The target was arsenate reductase (glutaredoxin) from the FCB group.

Target sequence: MIKIYHNSRCGKSRECLAFLEDSGKEFEVIKYLENVPTLNELKSIIEKLNIKPIELVRQKEKIWIENFKNKTMSEDEIIQAMISSPILIERPIIVNGNKAVIARPLENALTIL

Starting antibody Fv (heavy chain H: and light chain L:, each numbered sequentially; target residues carry no prefix): VH: EVQLQQSGAELARPGASVKLSCKASGYTFTSYVMQWVKQRPGQGLEWIGAIIPGFGITRYIQNFKGKATLTADKSSSTAYMQLSSLASEDSAVYYCARRDSRSESVYLDYWGQGTSVTVSS VL: DIVMTQSPASLSMAIGEKVTIRCITSTDDDLTINWYQQKPGEPPKLLISETSTRVPGVPSRFSSSGYGTDFVFTIENMLSEDVADYYCLQNDLLPGTFGGGTKLEIK

The two are predicted to dock like this:
């Protein structure tokens, strides 16, 4: 039921995973850099997050700055950029049923669990 | 408005234990991490530990494992810290503080007023 | 535990001079740093959150920046009311850690 979109090289993602492990709740780990979300999956996540696609983008990443910064992009083009370069996806993302948060900080996840 | 009200000063003998309290109001207690900080007279700030009150999950700085025990009571919105095996170096002011929440519109930092613990033989 | 190395431990400055305090983290975990001011007999007061965001009401002469492991706090044009102890804090990741502090005095 609960899903964590996880990057093990991210401290906040590791903190959130450790919390879920200690919580006793059942959850699934999605290593989104290896198992990239489909277009529909990422759209669904963004809808549950109730944000604009640009708010999910890690805009300080070199790939974003070099290839996408300063371009006029539709929301679909922004979503496609994240699918093509999944390092651009902000993490960790916690999904619980119809609700989702970006757990930066961990407190965000406490509101949906 | 958010308030953290800490319990009163403690005077204790070496080897005893004390339990400090921090009552939260003005926000959803279970939605935020509560932290504890130590400051000895004339010394710097030392982070002790934190509790996630809704789950009872704790995290401690290594030096305070075994010294501090954090608990929380959701029904009273109160966090607690027990200090065990008190020694003179435990004489300090102890603060509770709610972890700063990232919000684009509000960055609020809330500290209790501090509780003085004096350990004397 | 993440170690926060803060320097200098003490600093004597004349009014109007620029104050620089540094904080180095032991890991590059995409951390943000908070900066606190503490005057004698008072609890710490947050000046800067998330590395560079001044808390409302904090004068613009206070600033901070940094990336990776290297963070800098600056007071432009020191005033007598800026005499205090200053601390960096990381608490993005638990457990949190303070830097060792910097005592700022008037020369």
């Amino acid at each position: 039921m609960i899903k964590i979109y996880h990057n093990s090289r991210c401290g906040k993602s590791r903190e959130c995973l450790a919390f879920l492990e200690d919580s006793g709740k059942e959850f699934e780990v999605i290593k989104y850099l290896e198992n990239v979300p489909t277009l529909n999956e990422l759209k669904s996540i963004i809808e549950k997050l109730n944000i604009k696609p640009i708010e999910l983008v890690r805009q300080k990443e070199k790939i974003w700055i070099e290839n996408f910064k300063n371009k006029t992009m539709s929301e679909d083009e922004i979503i496609q950029a994240m699918i093509s370069s999944p390092i651009l996806i902000e993490r960790p993302i916690i999904v619980n049923g119809n609700k989702a948060v970006i757990a930066r900080p961990l407190e965000n996840a406490l509101t949906i669990l | 408005e958010v308030q953290l009200q800490q319990s009163g000063a403690e005077l204790a003998r070496p080897g005893a234990s004390v339990k400090l309290s921090c009552k939260a109001s003005g926000y959803t207690f279970t939605s935020y991490v509560m932290q504890w900080v130590k400051q000895r007279p004339g010394q710097g700030l030392e982070w002790i530990g934190a509790i996630i009150p809704g789950f009872g999950i704790t995290r401690y700085i290594q030096n305070f494992k075994g010294k501090a025990t954090l608990t929380a009571d959701k029904s009273s919105s109160t966090a607690y810290m027990q200090l065990s095996s008190l020694a003179s170096e435990d004489s300090a002011v102890y603060y509770c503080a709610r972890r700063d929440s990232r919000s684009e519109s509000v960055y609020l930092d809330y500290w209790g007023q501090g509780t003085s613990v004096t350990v004397s033989s | 535990d993440i170690v926060m190395t803060q320097s200098p431990a003490s600093l004597s400055m004349a009014i109007g001079e620029k104050v620089t305090i540094r904080c180095i983290t032991s890991t590059d975990d995409d951390l943000t740093i908070n900066w606190y001011q503490q005057k004698p007999g008072e609890p710490p007061k947050l000046l800067i959150s998330e590395t560079s965001t001044r808390v409302p009401g904090v004068p613009s002469r206070f600033s901070s920046s940094g990336y990776g492991t290297d963070f800098v706090f600056t007071i432009e044009n020191m005033l007598s009311e800026d005499v205090a102890d200053y601390y960096c804090l990381q608490n993005d990741l638990l457990p949190g850690t303070f830097g060792g502090g910097t005592k700022l005095e008037i020369k």

All structures and effects on binding reported here came from computation, and none was measured experimentally.

In the first trial, the predicted verdict on H:S31N with H:V33R, both in CDR-H1, was reduced binding. H:V33 had packed against E107 and hydrogen-bonded to it through the backbone. Arginine formed a salt bridge instead, but the pose shifted, H:I52 left F19 and L110, and H:F55 left F19. H:N31 made no steady contact. The new charge pair apparently did not repay the lost hydrophobic packing.

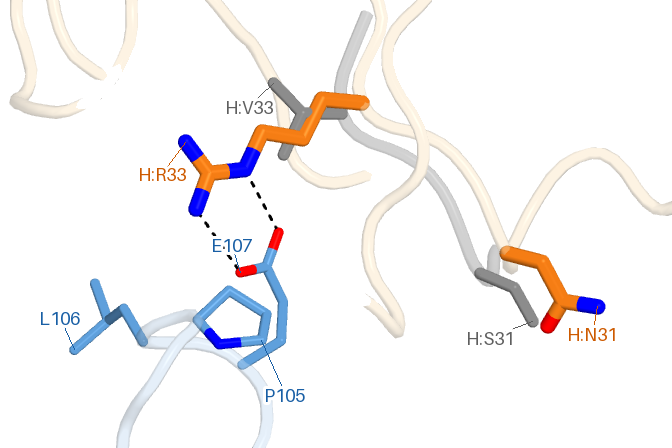
H:V33R and H:S31N near P105, L106 and E107, with the old binder overlaid on the new pose (old side chains gray, new ones orange, target residues blue). The close-ups each come from a single predicted structure, whose polar contacts are dashed; the discussion ignores those that don't recur across predictions.

Tighter binding was computed for H:V33I with L:S52T, and both edits entered the parent sequence. Isoleucine, also β-branched but one carbon larger, kept the packing on E107 without the backbone hydrogen bond. Position L:52 in CDR-L2 made no steady contact before or after, and H:R99 lost its salt bridge to E15. The contacts did not explain the gain.

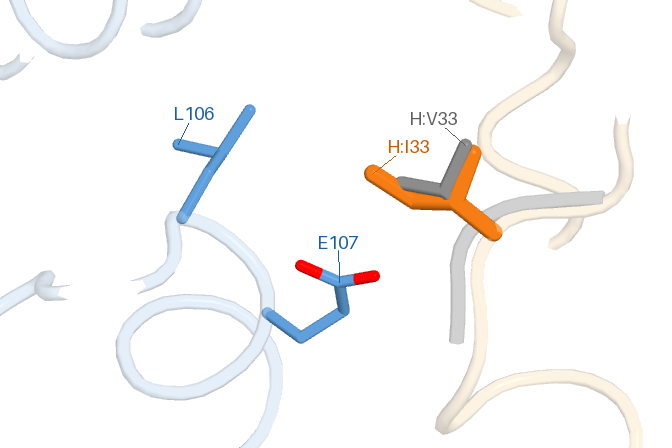
H:V33I beside L106 and E107.

In the variant carrying H:R59M and H:V106F, the modelled hold on the target was much weaker. H:R59 in CDR-H2 had formed a salt bridge with D22, and H:V106 in CDR-H3 had rested against P105. The variant could not be placed reliably, so either lost charge or added bulk might have been responsible.

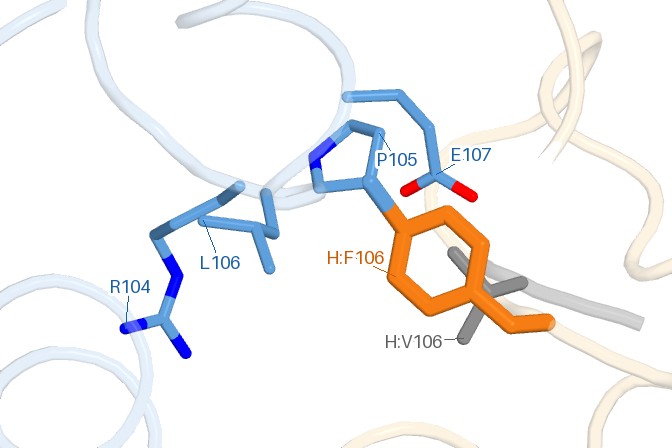
H:V106F near R104, P105, L106 and E107.

The next trial combined H:Y32F with H:F55S, and the predicted hold was looser. H:F55 in CDR-H2 had spread across F19, S23, K25 and L110, whereas serine only grazed F19. Position H:32 lost a faint contact with E107, and L:L94 stopped packing on E15. Removing the ring from a largely nonpolar patch seemed the likelier cause.

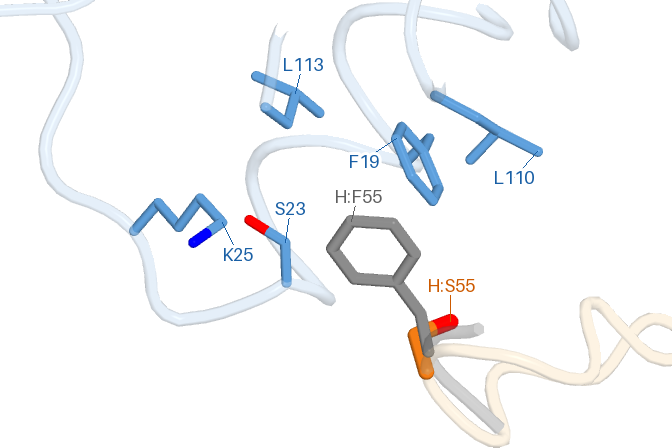
H:F55S among F19, S23, K25, L110 and L113.

When H:R99T and H:V106A were applied in CDR-H3, predicted binding went down sharply. Threonine could not reproduce the salt bridge from H:R99 to E107, and alanine offered less surface to P105 than valine. No dependable pose emerged to distinguish these effects.

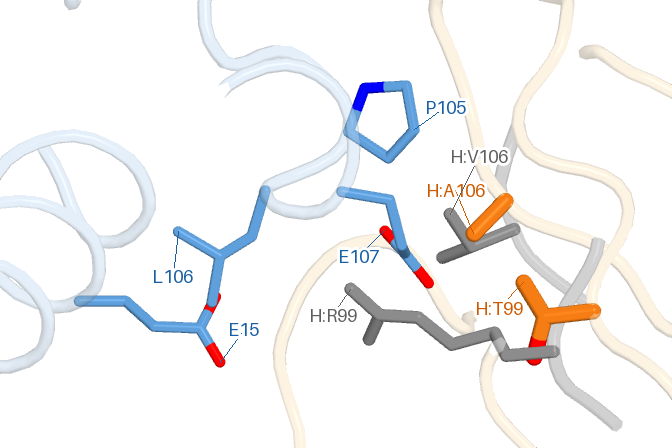
H:R99T and H:V106A near E15, P105, L106 and E107.

The variant with H:V106M and L:L94R was expected to bind far less avidly than the parent sequence. L:L94 in CDR-L3 had packed on E15 and made a backbone hydrogen bond to it. Arginine might seem a natural partner for that glutamate, but the binder's placement became uncertain. Methionine had also replaced the valine against P105, so neither edit could be singled out.

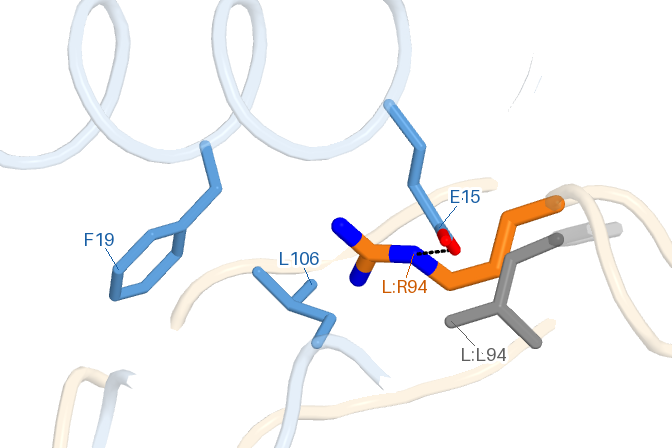
L:L94R near E15, F19 and L106.

For H:G54A with H:S101T, the computed verdict was improved binding, and both edits were carried forward. H:S101 in CDR-H3 had only brushed P105, while threonine packed against both P105 and E107. Its extra methyl group plausibly filled space there, although L:L94 lost its packing on E15. H:A54 made no steady contact but may have stiffened CDR-H2.

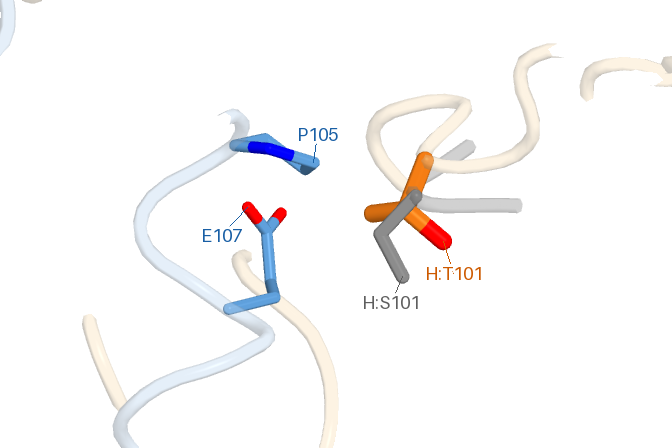
H:S101T beside P105 and E107.

Much weaker binding was calculated for H:R59M with H:T101K. Methionine gave up the D22 salt bridge and found no replacement. Lysine stayed on P105 and hydrogen-bonded to N108, but left E107 despite their opposite charges. H:R99 and H:E104 gained packing, yet H:F55 lost K25, L:D29 lost its salt bridge to R14, and L:L93 lost E15, suggesting a widespread disturbance.

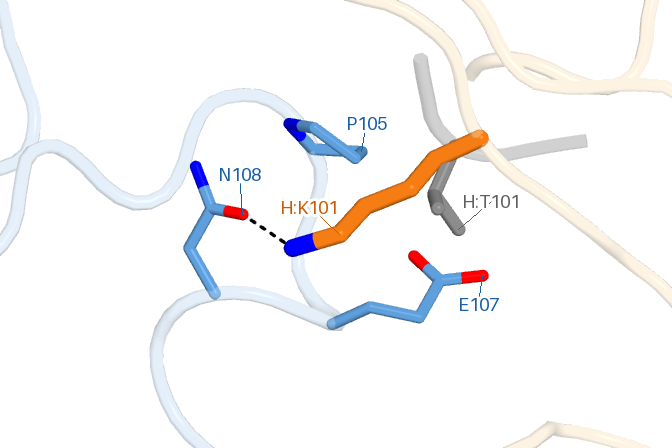
H:T101K near P105, E107 and N108.

With H:Y32W and H:F55N, the binder's predicted hold was far weaker, and no trustworthy pose was obtained. H:Y32 had been marginal to the interface, whereas H:F55 had covered F19, S23, K25, L110 and L113. Like serine, asparagine was probably too small and polar for this patch, though the bulky tryptophan may have contributed.

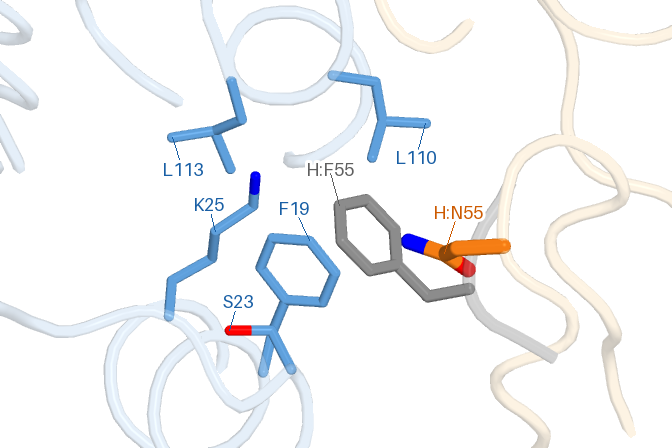
H:F55N among F19, S23, K25, L110 and L113, with the variant overlaid on the parent sequence's pose.

The following trial paired H:R99I with L:L94H, and the modelled hold was much looser. Isoleucine removed the charge facing E107, while histidine altered the residue whose backbone bonded to E15. As with H:R99T, the pose was unresolved, consistent with a need for arginine but not isolating it.

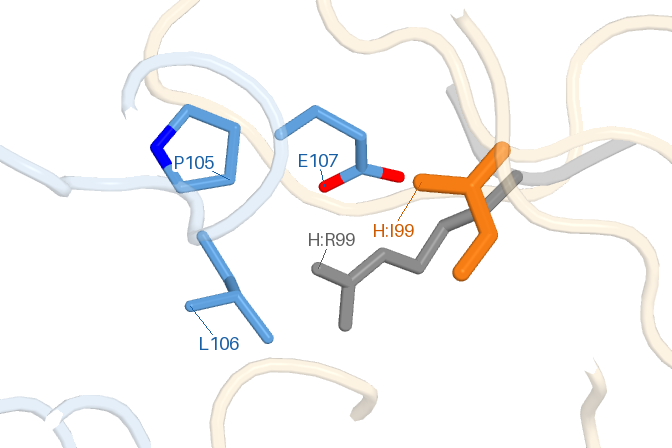
H:R99I near P105, L106 and E107, with the variant overlaid on the parent sequence's pose.

On applying H:I52V and H:R59S in CDR-H2, computed binding fell steeply. Valine retained the contacts of isoleucine with F19 and L110, but serine lost the bridge to D22, and H:F55 slipped off S23. Because the smaller hydrophobe kept its partners, the missing salt bridge was the more plausible explanation.

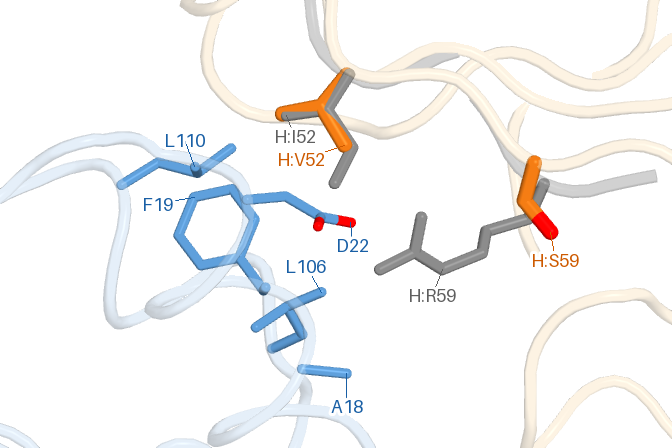
H:I52V and H:R59S near A18, F19, D22, L106 and L110.

The variant with H:S31N and L:L93P was predicted to bind about as well as the parent sequence, which was retained. Proline packed on G11, K12 and E15 as leucine had, and H:N31 remained peripheral. H:R99 regained its bridge to E15 and L:L94 its packing there, perhaps offset by L:D92 approaching the like charge of E15. The tolerance of H:S31N here suggested that H:V33R had caused the first trial's loss.

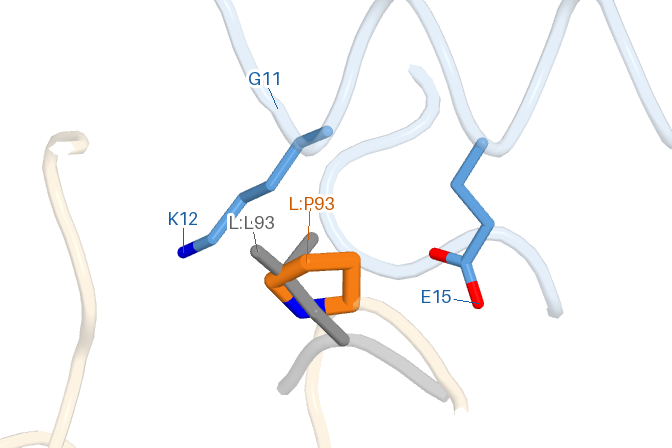
L:L93P beside G11, K12 and E15.

The predicted verdict on L:L93E with L:L94Y was greatly reduced binding. Glutamate kept G11 and formed a salt bridge with R14, but abandoned K12 and E15. Tyrosine packed on and hydrogen-bonded to E15, in place of the backbone bond made by leucine. H:R99 regained E15, while L:D30 lost its bridge to R104. The added polar contacts apparently did not compensate for those displaced.

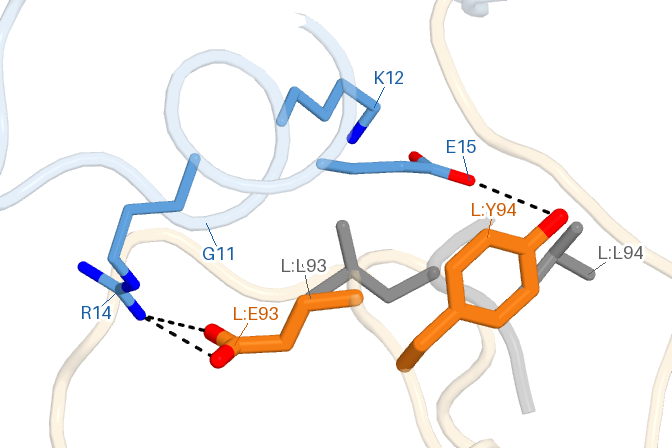
L:L93E and L:L94Y near G11, K12, R14 and E15.

Stronger binding was computed for H:S103G with L:V55E, and both edits were kept. Neither original residue had made steady contact, and afterwards H:G103 only skimmed R104 and P105, while L:E55 still made none. The neighbouring H:E104, however, gained packing and a salt bridge with R104, despite approaching the like-charged E90 and despite L:D92 losing its bridge to K12. Glycine may have let CDR-H3 bend into this arrangement, though the edits were not tested separately.

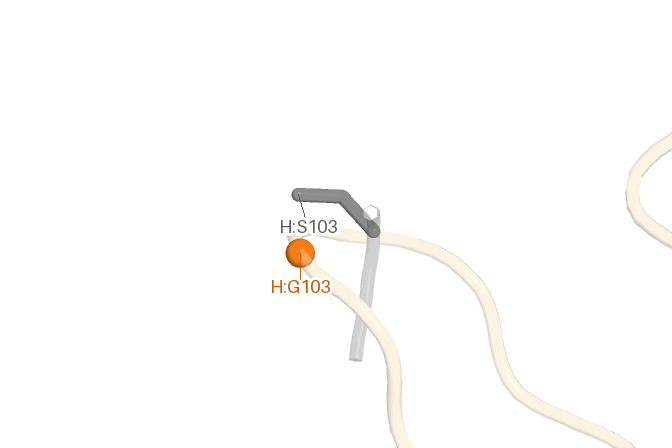
H:S103G, with no target residue near enough to be drawn.

In the variant bearing H:R59P and L:D92G, the expected hold was much weaker. Proline lost the D22 salt bridge, and glycine retained only a light touch on K12 and E15 where aspartate had packed on K12. H:F55 also withdrew from S23 and K25, and L:L93 from E15. Both substitutions could have changed backbone shape as well as removing charge.

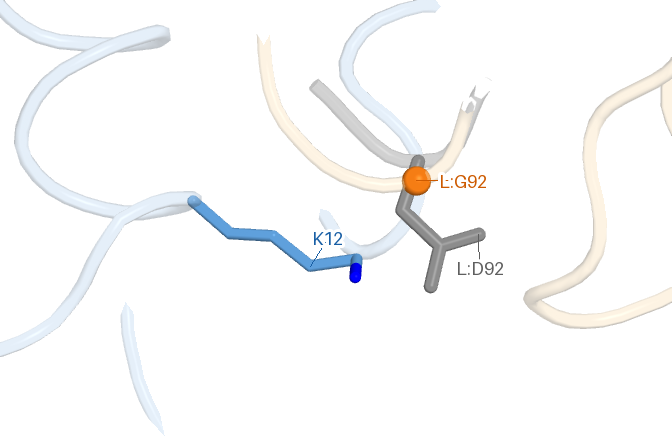
L:D92G beside K12.

The best design combined H:V33I, H:G54A, H:S101T, H:S103G, L:S52T and L:V55E. It had a confidently modelled interface and was predicted to bind far better than the starting antibody.

Its sequence was: VH: EVQLQQSGAELARPGASVKLSCKASGYTFTSYIMQWVKQRPGQGLEWIGAIIPAFGITRYIQNFKGKATLTADKSSSTAYMQLSSLASEDSAVYYCARRDTRGESVYLDYWGQGTSVTVSS VL: DIVMTQSPASLSMAIGEKVTIRCITSTDDDLTINWYQQKPGEPPKLLISETTTREPGVPSRFSSSGYGTDFVFTIENMLSEDVADYYCLQNDLLPGTFGGGTKLEIK

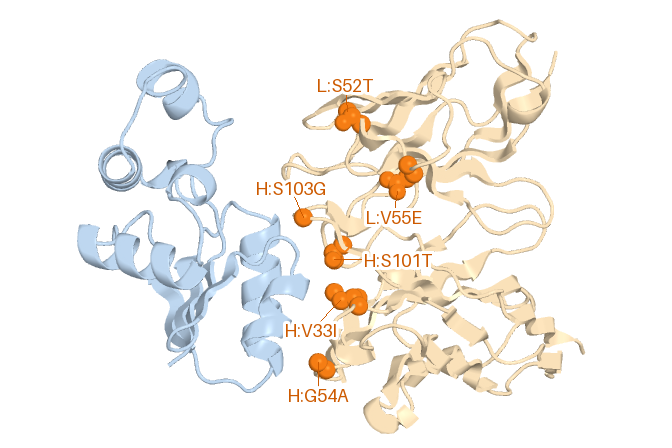
The whole final complex, with the target pale blue, the binder pale orange and side chains differing from the start shown as orange spheres.

Overall, the predictions favored a hydrophobic CDR-H2 surface against F19 and L110, supplied by H:I52, H:I57 and especially the aromatic H:F55. They also favored complementary charges: arginines at H:59 and H:99 for D22 and E107, and acids at L:29 for R14 and at L:30 and H:104 for R104. Compact, branched side chains at H:33, H:101 and H:106 suited P105 and E107, with glycine at H:103 possibly easing the loop's fit. Around G11, K12 and E15, the preferred design kept L:D92, a nonpolar residue at L:93, and L:L94 with its backbone hydrogen bond.

Because edits came in pairs, these assignments remained inferences. The predictions argued against removing either arginine, making H:55 small and polar, or replacing H:V106 or L:L94. They likewise disfavored trading existing packing for a new charge at H:33, H:101 or L:93, even where an opposite charge lay nearby on the target.